# Fitting a nanobody to a tRNA methyltransferase

The target is tRNA (pseudouridine(54)-N(1))-methyltransferase from Methanimicrococcus, possibly just one domain of it.

Target sequence: MKDFVIIGNKAVNGGKISLNDLPGSAGRMDVLCRCVTSALFISFGMRRDINVWLILKGEPGPDKIVRFNGETMRSLNPDERSSGSLIQKALLIDASEIEKQSTPGVFVRYGNLAQLLNEFSEEKRPLFYLKEDGDDVTEMIQTESAALLENGVYILGDNQGVFEDDEKMIENADALKISVGPISLLSSQCITLILNVLDRATNK

Starting nanobody (VHH): DVQLQESGGGLVQAGGSLRLSCAASGSNLKKQLPGWWRQAPGKEREFVARIFGDIYIALADSVKGRFTISIDSAENTLALQMNRLKPEDTAVYYCFAIKRRLYWGQGTQVTVSS

In silico complex, binder last:
Amino acid sequence: MKDFVIIGNKAVNGGKISLNDLPGSAGRMDVLCRCVTSALFISFGMRRDINVWLILKGEPGPDKIVRFNGETMRSLNPDERSSGSLIQKALLIDASEIEKQSTPGVFVRYGNLAQLLNEFSEEKRPLFYLKEDGDDVTEMIQTESAALLENGVYILGDNQGVFEDDEKMIENADALKISVGPISLLSSQCITLILNVLDRATNK
Amino acid sequence: DVQLQESGGGLVQAGGSLRLSCAASGSNLKKQLPGWWRQAPGKEREFVARIFGDIYIALADSVKGRFTISIDSAENTLALQMNRLKPEDTAVYYCFAIKRRLYWGQGTQVTVSS
């Protein structure tokens, strides 16, 4: 099971989002939607061993977490793969500290990065923080680390990266910095490259 | 920018024990995915052990139950405790760590006599 945690620094967490202008009206929700797509959707079906956790830190607050569970999501036709619509439906749910299901396999709750990091640490999950100056995942594969990566929690920022307070939390949780290459890429591109490395290492 | 220096190799009789040490500079080993490889004469290099965060340990099947890997965070050193040594364990042992890229030490010879 792989978990992707995407920090939406200004992503709207209220139910009044416009699908016509996700970048302008929803705090760059478009970046988060692309990450969901890159993690879950493949040409013929969906990845079932993945959760995507969207941390929505924008207005009106407090922070919410929308979770996509690849195991329990229904199979979607190509024209049904609108993650923005699924997030909109989730944000119409009256959230609590306990997860509520919106559509099959999509969940919403109040929660923040600190709470989520503590939950993963209690589960003894290895934490990885995506940074350009991190350890190259292709070098890591050479050290018998594929099994470690296959059970990893991967933390990524949005278009503004990860702000200093959140970065300190990630570092204090003993996350290993990892990289997909020397060039700064979009978070969705990083997800694709991580999954490609793992696909090659585990079933060539 | 990472330097790794192995020590503790030598000659030992079968059934004996050795403790290898790897001192690191230019890095924090707890954050560098360190481990050990070995190479016997005429053979390809063989993975021995890797550790991350004191919890996530990988050992080669040939050494499970006999070798223990650990990090001393205060001294920034990697250790390999080798017990019940066999002649087949004779090799040059290399410390490695990743800081962006993979780095190697110069190696330390371990010779197990029958």

Every structure and binding outcome here comes from computation, not experiment. Numbering is sequential along each chain, with no antibody scheme, and all residues mentioned from 124 upward are the target's.

In the starting model, the binder's CDR3 follows the target's acidic loop from D133 to D136 and meets helical residues E139, M140 and T143. CDR2 reaches across to K124, P126, S145, L148 and the strand residue L176. From CDR1, L33 touches M140 and L176, while framework F47 rests on T143 and E144.

Each variant is built on the best design so far, called the template, and compared with it. Replacements carry forward only when a variant becomes the template.

## CDR2 and the flanks of CDR3

The binder's F96 rests on target T143, and R101 grazes E139. What happens with F96→L and R101→G?

Prediction: The modelled interaction gets weaker. Both positions keep their contacts, and L33, W37 and R50 gain some. However, Y56 loses its hold on K124 and P126, and R100 its backbone bond to D136. A smaller side chain and a more flexible backbone may let the binder shift.

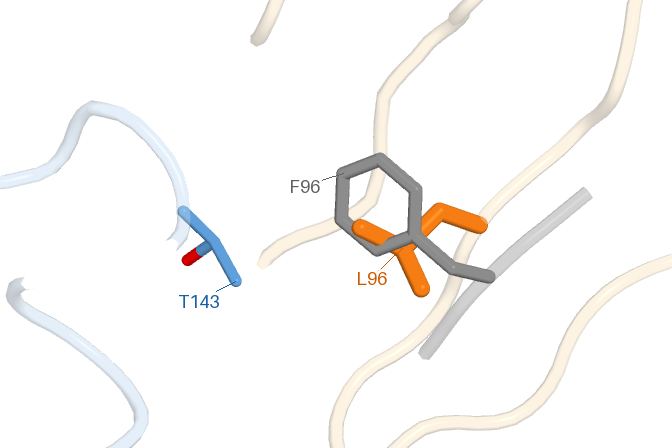
F96→L beside target T143, with the old side chain gray, the new one orange and target residues blue. These views use one predicted model apiece and draw its polar contacts as dashes; the text follows the consensus of the predictions, so the two can differ.

F52 lies against target L148 and L176, while the backbone of L102 hydrogen-bonds to E139. How do F52→V and L102→D fare?

Prediction: The calculation strongly disfavors them and finds no reliable binding arrangement. Valine may be too short to reach the leucines, and aspartate may be repelled by E139.

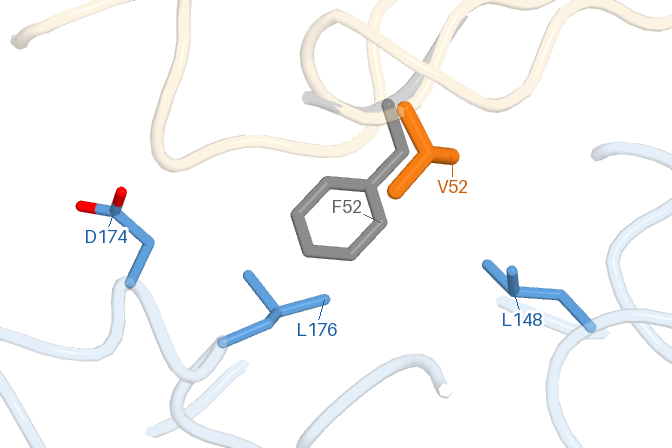
F52→V, overlaid on the template's pose, with target L148, D174 and L176.

Y56 hydrogen-bonds to the backbone of target K124 and touches P126 and L148. K99 only brushes D135. What do Y56→H and K99→Y do?

Prediction: They are predicted to be tolerated, with no real change, so the template stays. H56 reproduces tyrosine's contacts, probably because it too is a ring with a hydrogen-bond donor. Y99 remains peripheral, and R50 loses touch with T143.

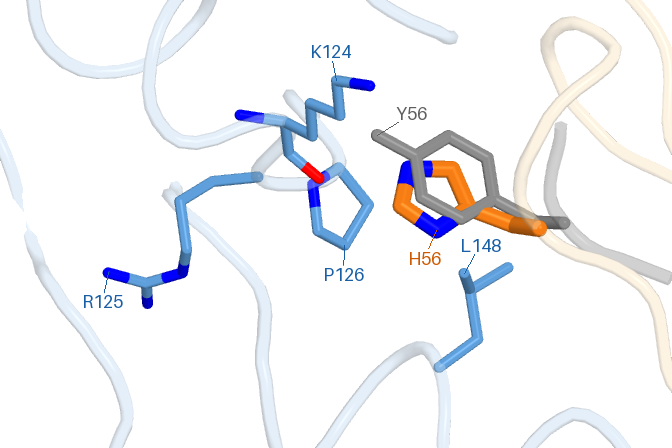
Y56→H with target K124, R125, P126 and L148.

Q32 in CDR1 hardly reaches target D135, and Y56 still bonds to K124 beside P126 and L148. What about Q32→R with Y56→F?

Prediction: This variant is predicted to bind more tightly and becomes the template. R32 forms a salt bridge with D135. F56 gives up the hydrogen bond but lies against K124, R125, P126 and L148. Charge pairing, broader ring contact or both seem to outweigh R50's lost contacts with T143 and R100's lost bond to the D133 backbone.

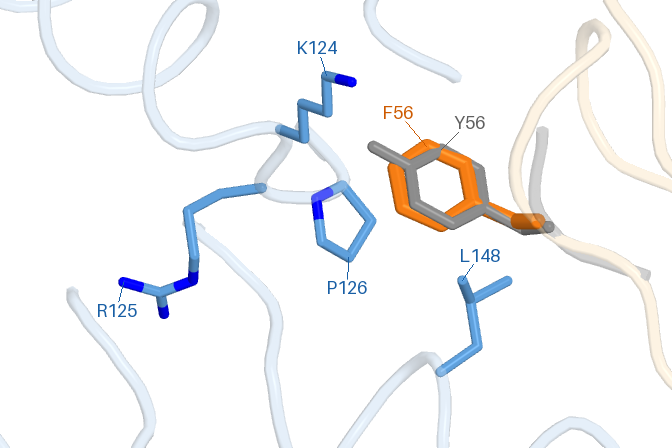
Y56→F with target K124, R125, P126 and L148.

## The acidic loop and the nonpolar contacts

F56 covers target K124 to P126 and L148. R100 rests on D133, bonds to the E132 backbone, and uses its own backbone to bind D135 and D136. How does the model respond to F56→Y and R100→N?

Prediction: The modelled interaction gets much weaker. Y56 bonds to the backbone of K124 and R125. N100 keeps the main-chain links and bonds to the D133 and G134 backbone, but no longer lies against D133. The new hydrogen bonds apparently cannot make up for lost packing or positive charge.

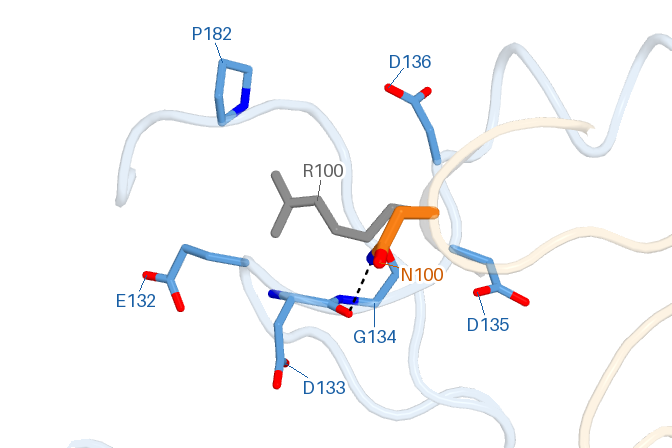
R100→N along the target loop from E132 to D136.

I98 nestles against target D135, M140 and T143, near R100 on the acidic loop. What follows from I98→H and R100→F?

Prediction: The pair is predicted to be very damaging, and the binder's placement becomes uncertain. Histidine may be too polar beside M140, while phenylalanine removes a charge that complements the loop.

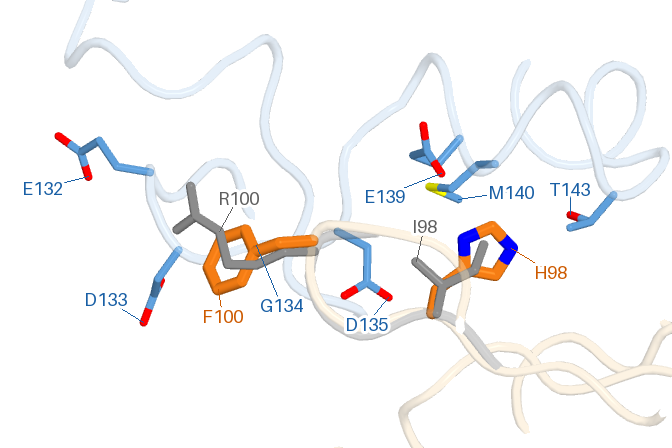
R100→F and I98→H, overlaid on the template's pose, near target D133, D135, M140 and T143.

F52 contacts target L148 and L176, and F96 contacts T143. What if they change together, F52→T and F96→Y?

Prediction: Binding is predicted to diminish sharply, with no dependable docking. Threonine is short and polar for a leucine patch, and tyrosine's hydroxyl may lack room or a partner.

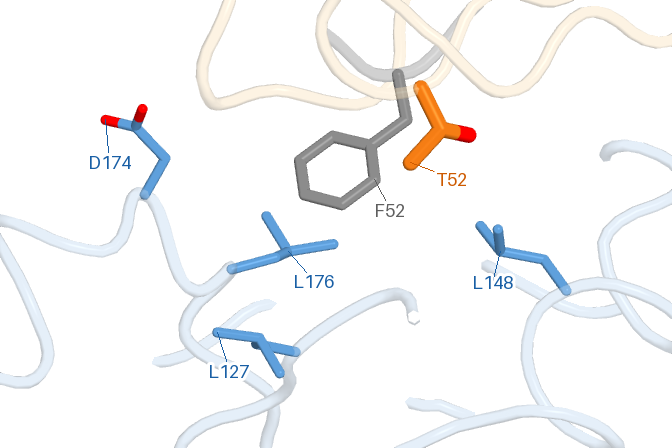
F52→T, overlaid on the template's pose, with target L127, L148, D174 and L176.

F56 spans target K124, R125, P126 and L148, whereas K99 just skims D135. What is the effect of F56→A and K99→R?

Prediction: This variant is heavily disfavored, and the model cannot settle on a complex. Since arginine preserves the charge at a marginal position, losing the ring's broad surface is the likelier cause.

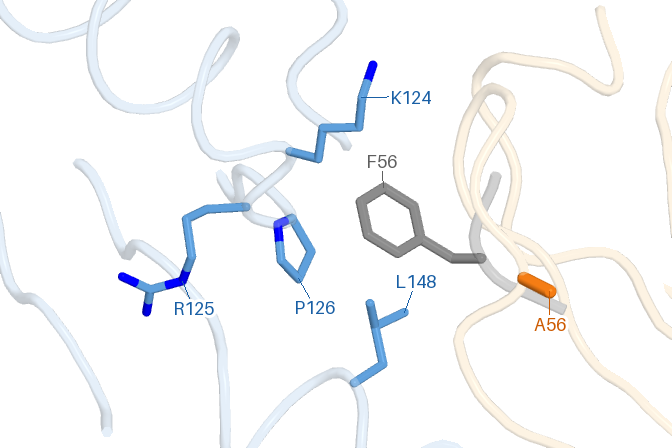
F56→A with target K124, R125, P126 and L148.

## Around E139 and the leucine patch

R101 leans on target E139. L102 bonds to E139 through its backbone and touches Q142. How do R101→K and L102→S compare with the template?

Prediction: The variant is predicted to bind more weakly. S102 adds a hydrogen bond to E139 but loses Q142, and K101 scarcely reaches E139. An exposed hydrogen bond competes with water and may be worth less than the lost packing.

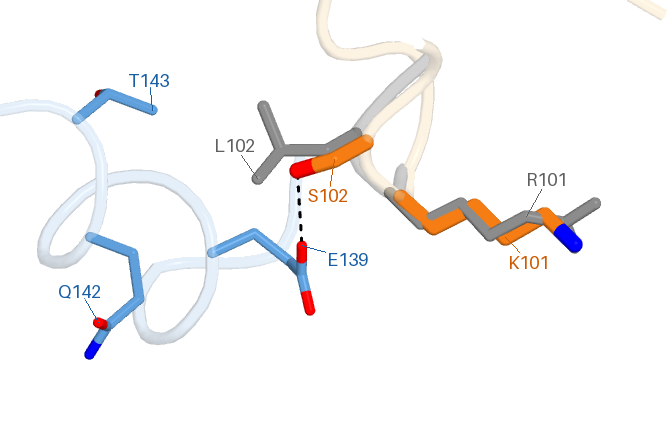
L102→S and R101→K with target E139, Q142 and T143.

F52 sits on target L148 and L176, and F56 on L148 and the K124 to P126 loop. Where do F52→Y and F56→R lead?

Prediction: The modelled interaction weakens greatly. Y52 keeps both leucines and bonds to the D174 backbone, and L33 picks up L176. R56 bonds to the K124 backbone but retains packing only with P126 and L148. Positive charge beside K124 and R125, or the cost of burying polar groups, could explain the drop.

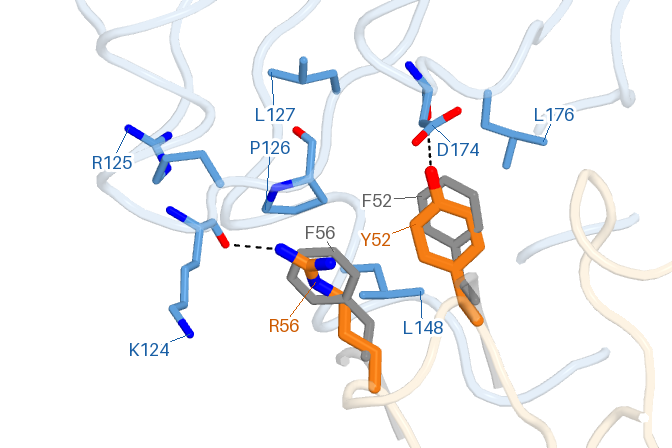
F52→Y and F56→R with target K124, R125, P126, L148, D174 and L176.

R100 runs along the target's acidic loop, and R101 meets E139. What comes of R100→K and R101→K?

Prediction: The calculation is essentially indifferent, and the template stays. K100 loses the E132 bond but keeps the D133, D135 and D136 contacts, while K101 rests on E139. A long, positive side chain seems sufficient at both positions, which points to serine as the likelier problem in the R101→K, L102→S variant.

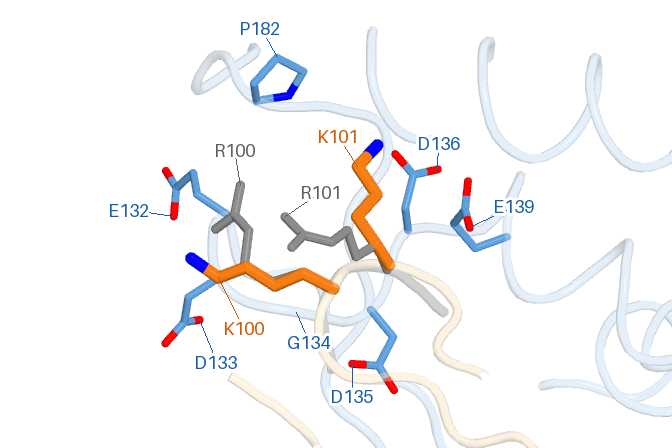
R100→K and R101→K with the target's E132 to D136 loop and E139.

L33 now only lightly touches target M140, T143, S145 and L148, while R100 holds the acidic loop. What happens with L33→E and R100→K?

Prediction: Predicted binding falls steeply, leaving no trustworthy arrangement. K100 is tolerated in the previous variant, so suspicion falls on glutamate, which would put a negative charge by nonpolar residues on an already acidic face.

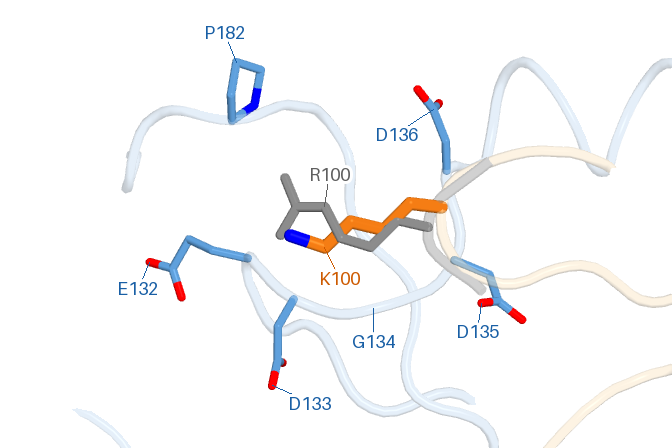
R100→K along the target loop from E132 to D136.

## CDR2 and the helical face

R50 hydrogen-bonds to target S145 and the E144 backbone, and touches L148. F52 covers L148 and L176. How do R50→Y and F52→L turn out?

Prediction: Together they are predicted to boost binding, giving a new template. Y50 drops the hydrogen bonds and lies against S145 and L148, and L52 keeps both leucines. L33 gains contact with L148, and L102 packs against E139. The patch seems to favor nonpolar fit, though the credit cannot be divided. Leucine reaches farther than valine or threonine, which may explain the contrast with those variants.

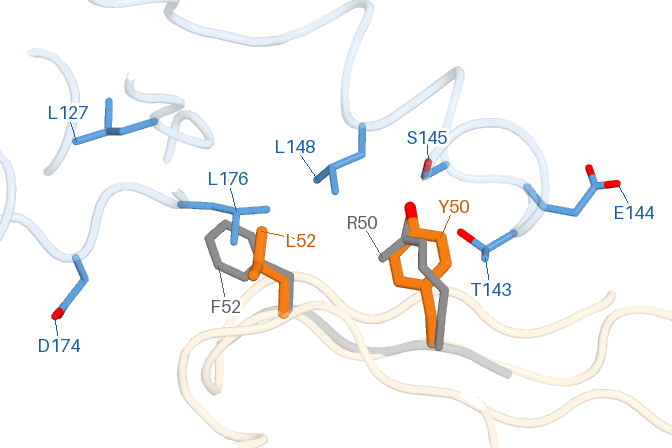
R50→Y and F52→L with target E144, S145, L148 and L176.

L52 now meets target L148 and L176, and F96 still meets T143. What do L52→E and F96→Y bring?

Prediction: The calculation strongly disfavors this pair and cannot place the binder with confidence. Burying a carboxylate against leucines is probably costly, although Y96 may contribute too.

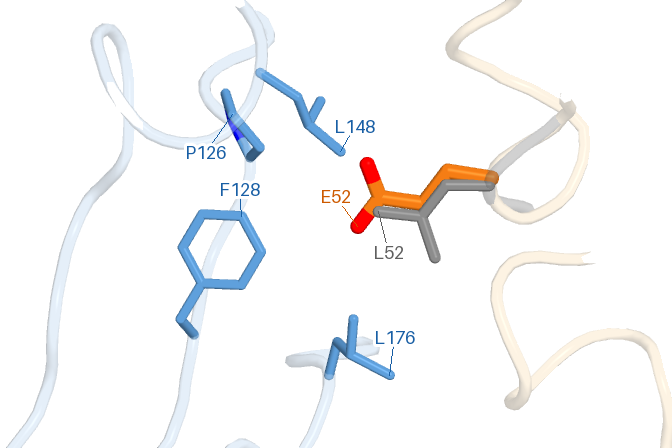
L52→E, overlaid on the template's pose, with target P126, F128, L148 and L176.

With F96 on target T143 and I98 on D135 and M140, what is the result of F96→Y and I98→R?

Prediction: The replacements are predicted to be severely damaging, and no convincing complex emerges. Arginine might seem suited to D135, but could sit poorly against M140. Every variant with Y96 has fared badly, though always with another replacement that could be responsible.

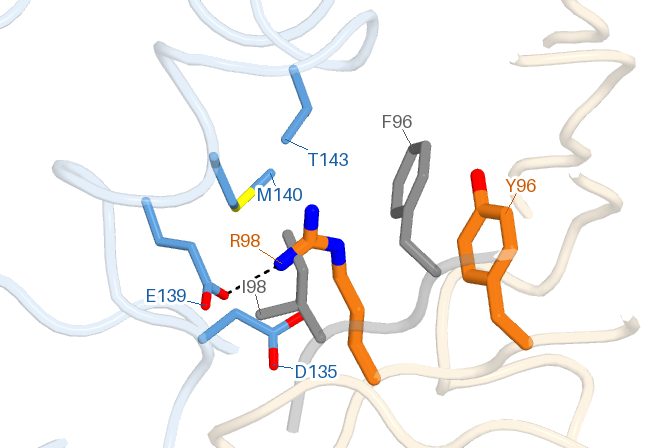
I98→R and F96→Y with target D135, E139, M140 and T143.

## CDR3 against the helix

P34 in CDR1 has no lasting contact with the target, and I98 touches D135 and M140. What about P34→S and I98→F?

Prediction: The modelled interaction gets stronger, and this becomes the template. F98 spreads across D135, E139, M140 and T143. W37 gains T143 and E144, and Y50 gains E144, while L33 and L52 leave L148 and F47 leaves T143. The ring plausibly fills the space better. S34 makes no steady contact, but removing proline could help by reshaping CDR1.

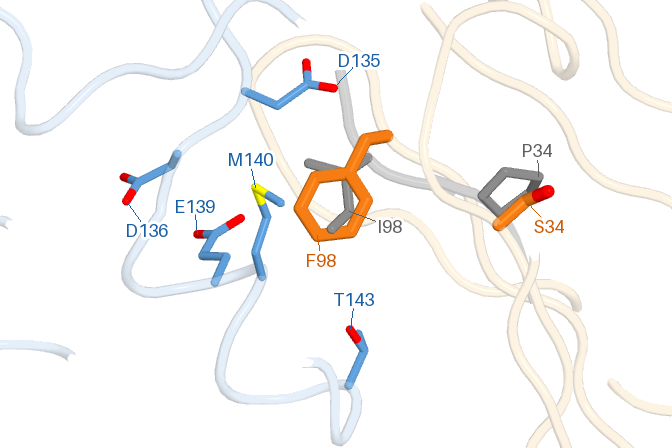
I98→F and P34→S with target D135, E139, M140 and T143.

F98 spans target D135, E139, M140 and T143. R100 lies on D133, its backbone bonded to D135 and D136. How do F98→L and R100→I fare?

Prediction: Much weaker binding is expected, with the docking left unresolved. Leucine offers less surface than the ring, and isoleucine brings an uncharged, branched side chain to the acidic loop. Either could matter.

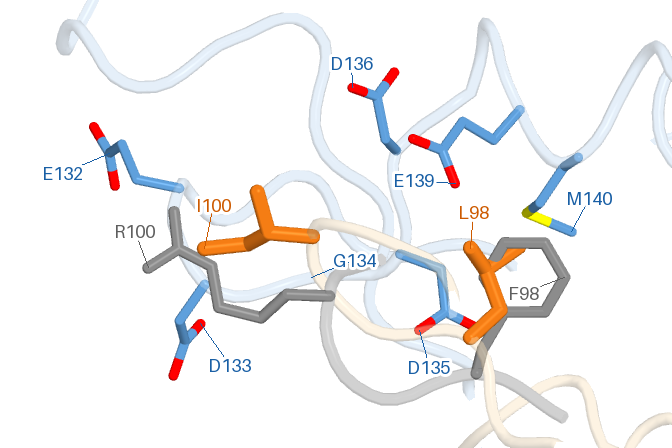
F98→L and R100→I with target D133, D135, E139 and M140.

F98 has those same neighbors, while L102 touches target E139 and T143 and bonds to E139 through its backbone. What follows from F98→W and L102→V?

Prediction: The variant is strongly disfavored, with no well-defined binding position. Tryptophan may be too bulky for the space, or valine too short to keep leucine's packing.

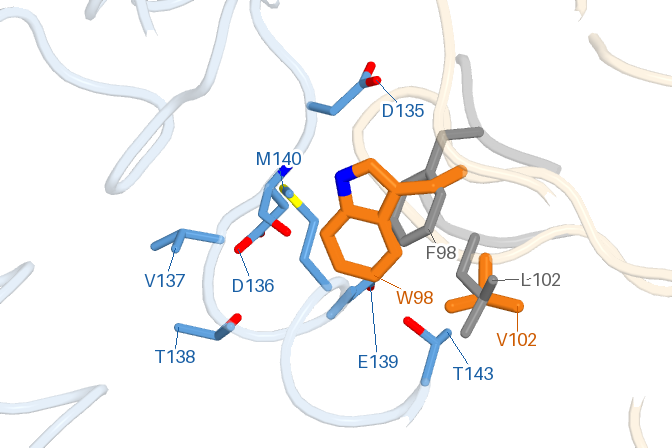
F98→W and L102→V, overlaid on the template's pose, with target D135, E139, M140 and T143.

## What the target wants

The best design carries Q32→R, P34→S, R50→Y, F52→L, Y56→F and I98→F. It is predicted to bind far more tightly than the starting nanobody, with a confidently modelled interface.

Final sequence: DVQLQESGGGLVQAGGSLRLSCAASGSNLKKRLSGWWRQAPGKEREFVAYILGDIFIALADSVKGRFTISIDSAENTLALQMNRLKPEDTAVYYCFAFKRRLYWGQGTQVTVSS

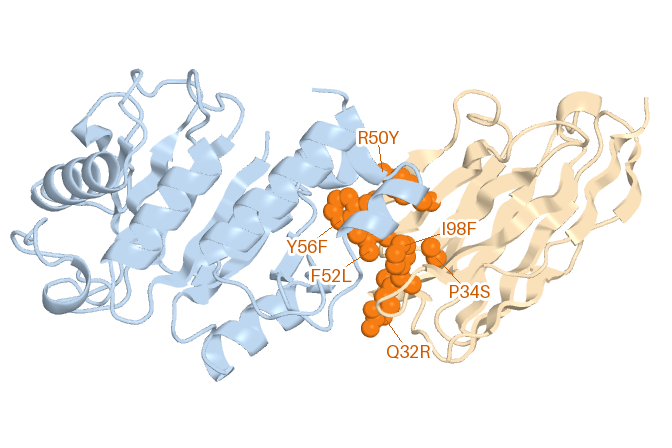
The whole final complex, with the target pale blue, the binder pale orange and the side chains that differ from the start as orange spheres.

Because the replacements come in pairs, individual preferences remain inferences. At the target's acidic edge, the predictions favor long, positive binder side chains. R32 pairs with D135 and R101 with E139, while R100 lies on D133 and bonds through its backbone to D135 and D136. Lysine appears acceptable at 100 and 101.

Across the helical face, they favor nonpolar surface of the right size: phenylalanine at 96 and 98, and leucine at 33 and 102, with framework W37 and F47 alongside. In CDR2, they favor Y50 over target E144, S145 and L148, L52 against L176, and a ring at 56, preferably phenylalanine, over K124 to P126 and L148.

The calculations argue against acidic residues at binder positions 33, 52 and 102, short side chains at 52, 56 and 102, and losing the positive charge at 100. Tyrosine at 96, arginine at 56, and histidine, arginine, leucine or tryptophan at 98 appear only in disfavored variants. On this surface, the predictions tend to favor close packing and complementary charge over extra hydrogen bonds.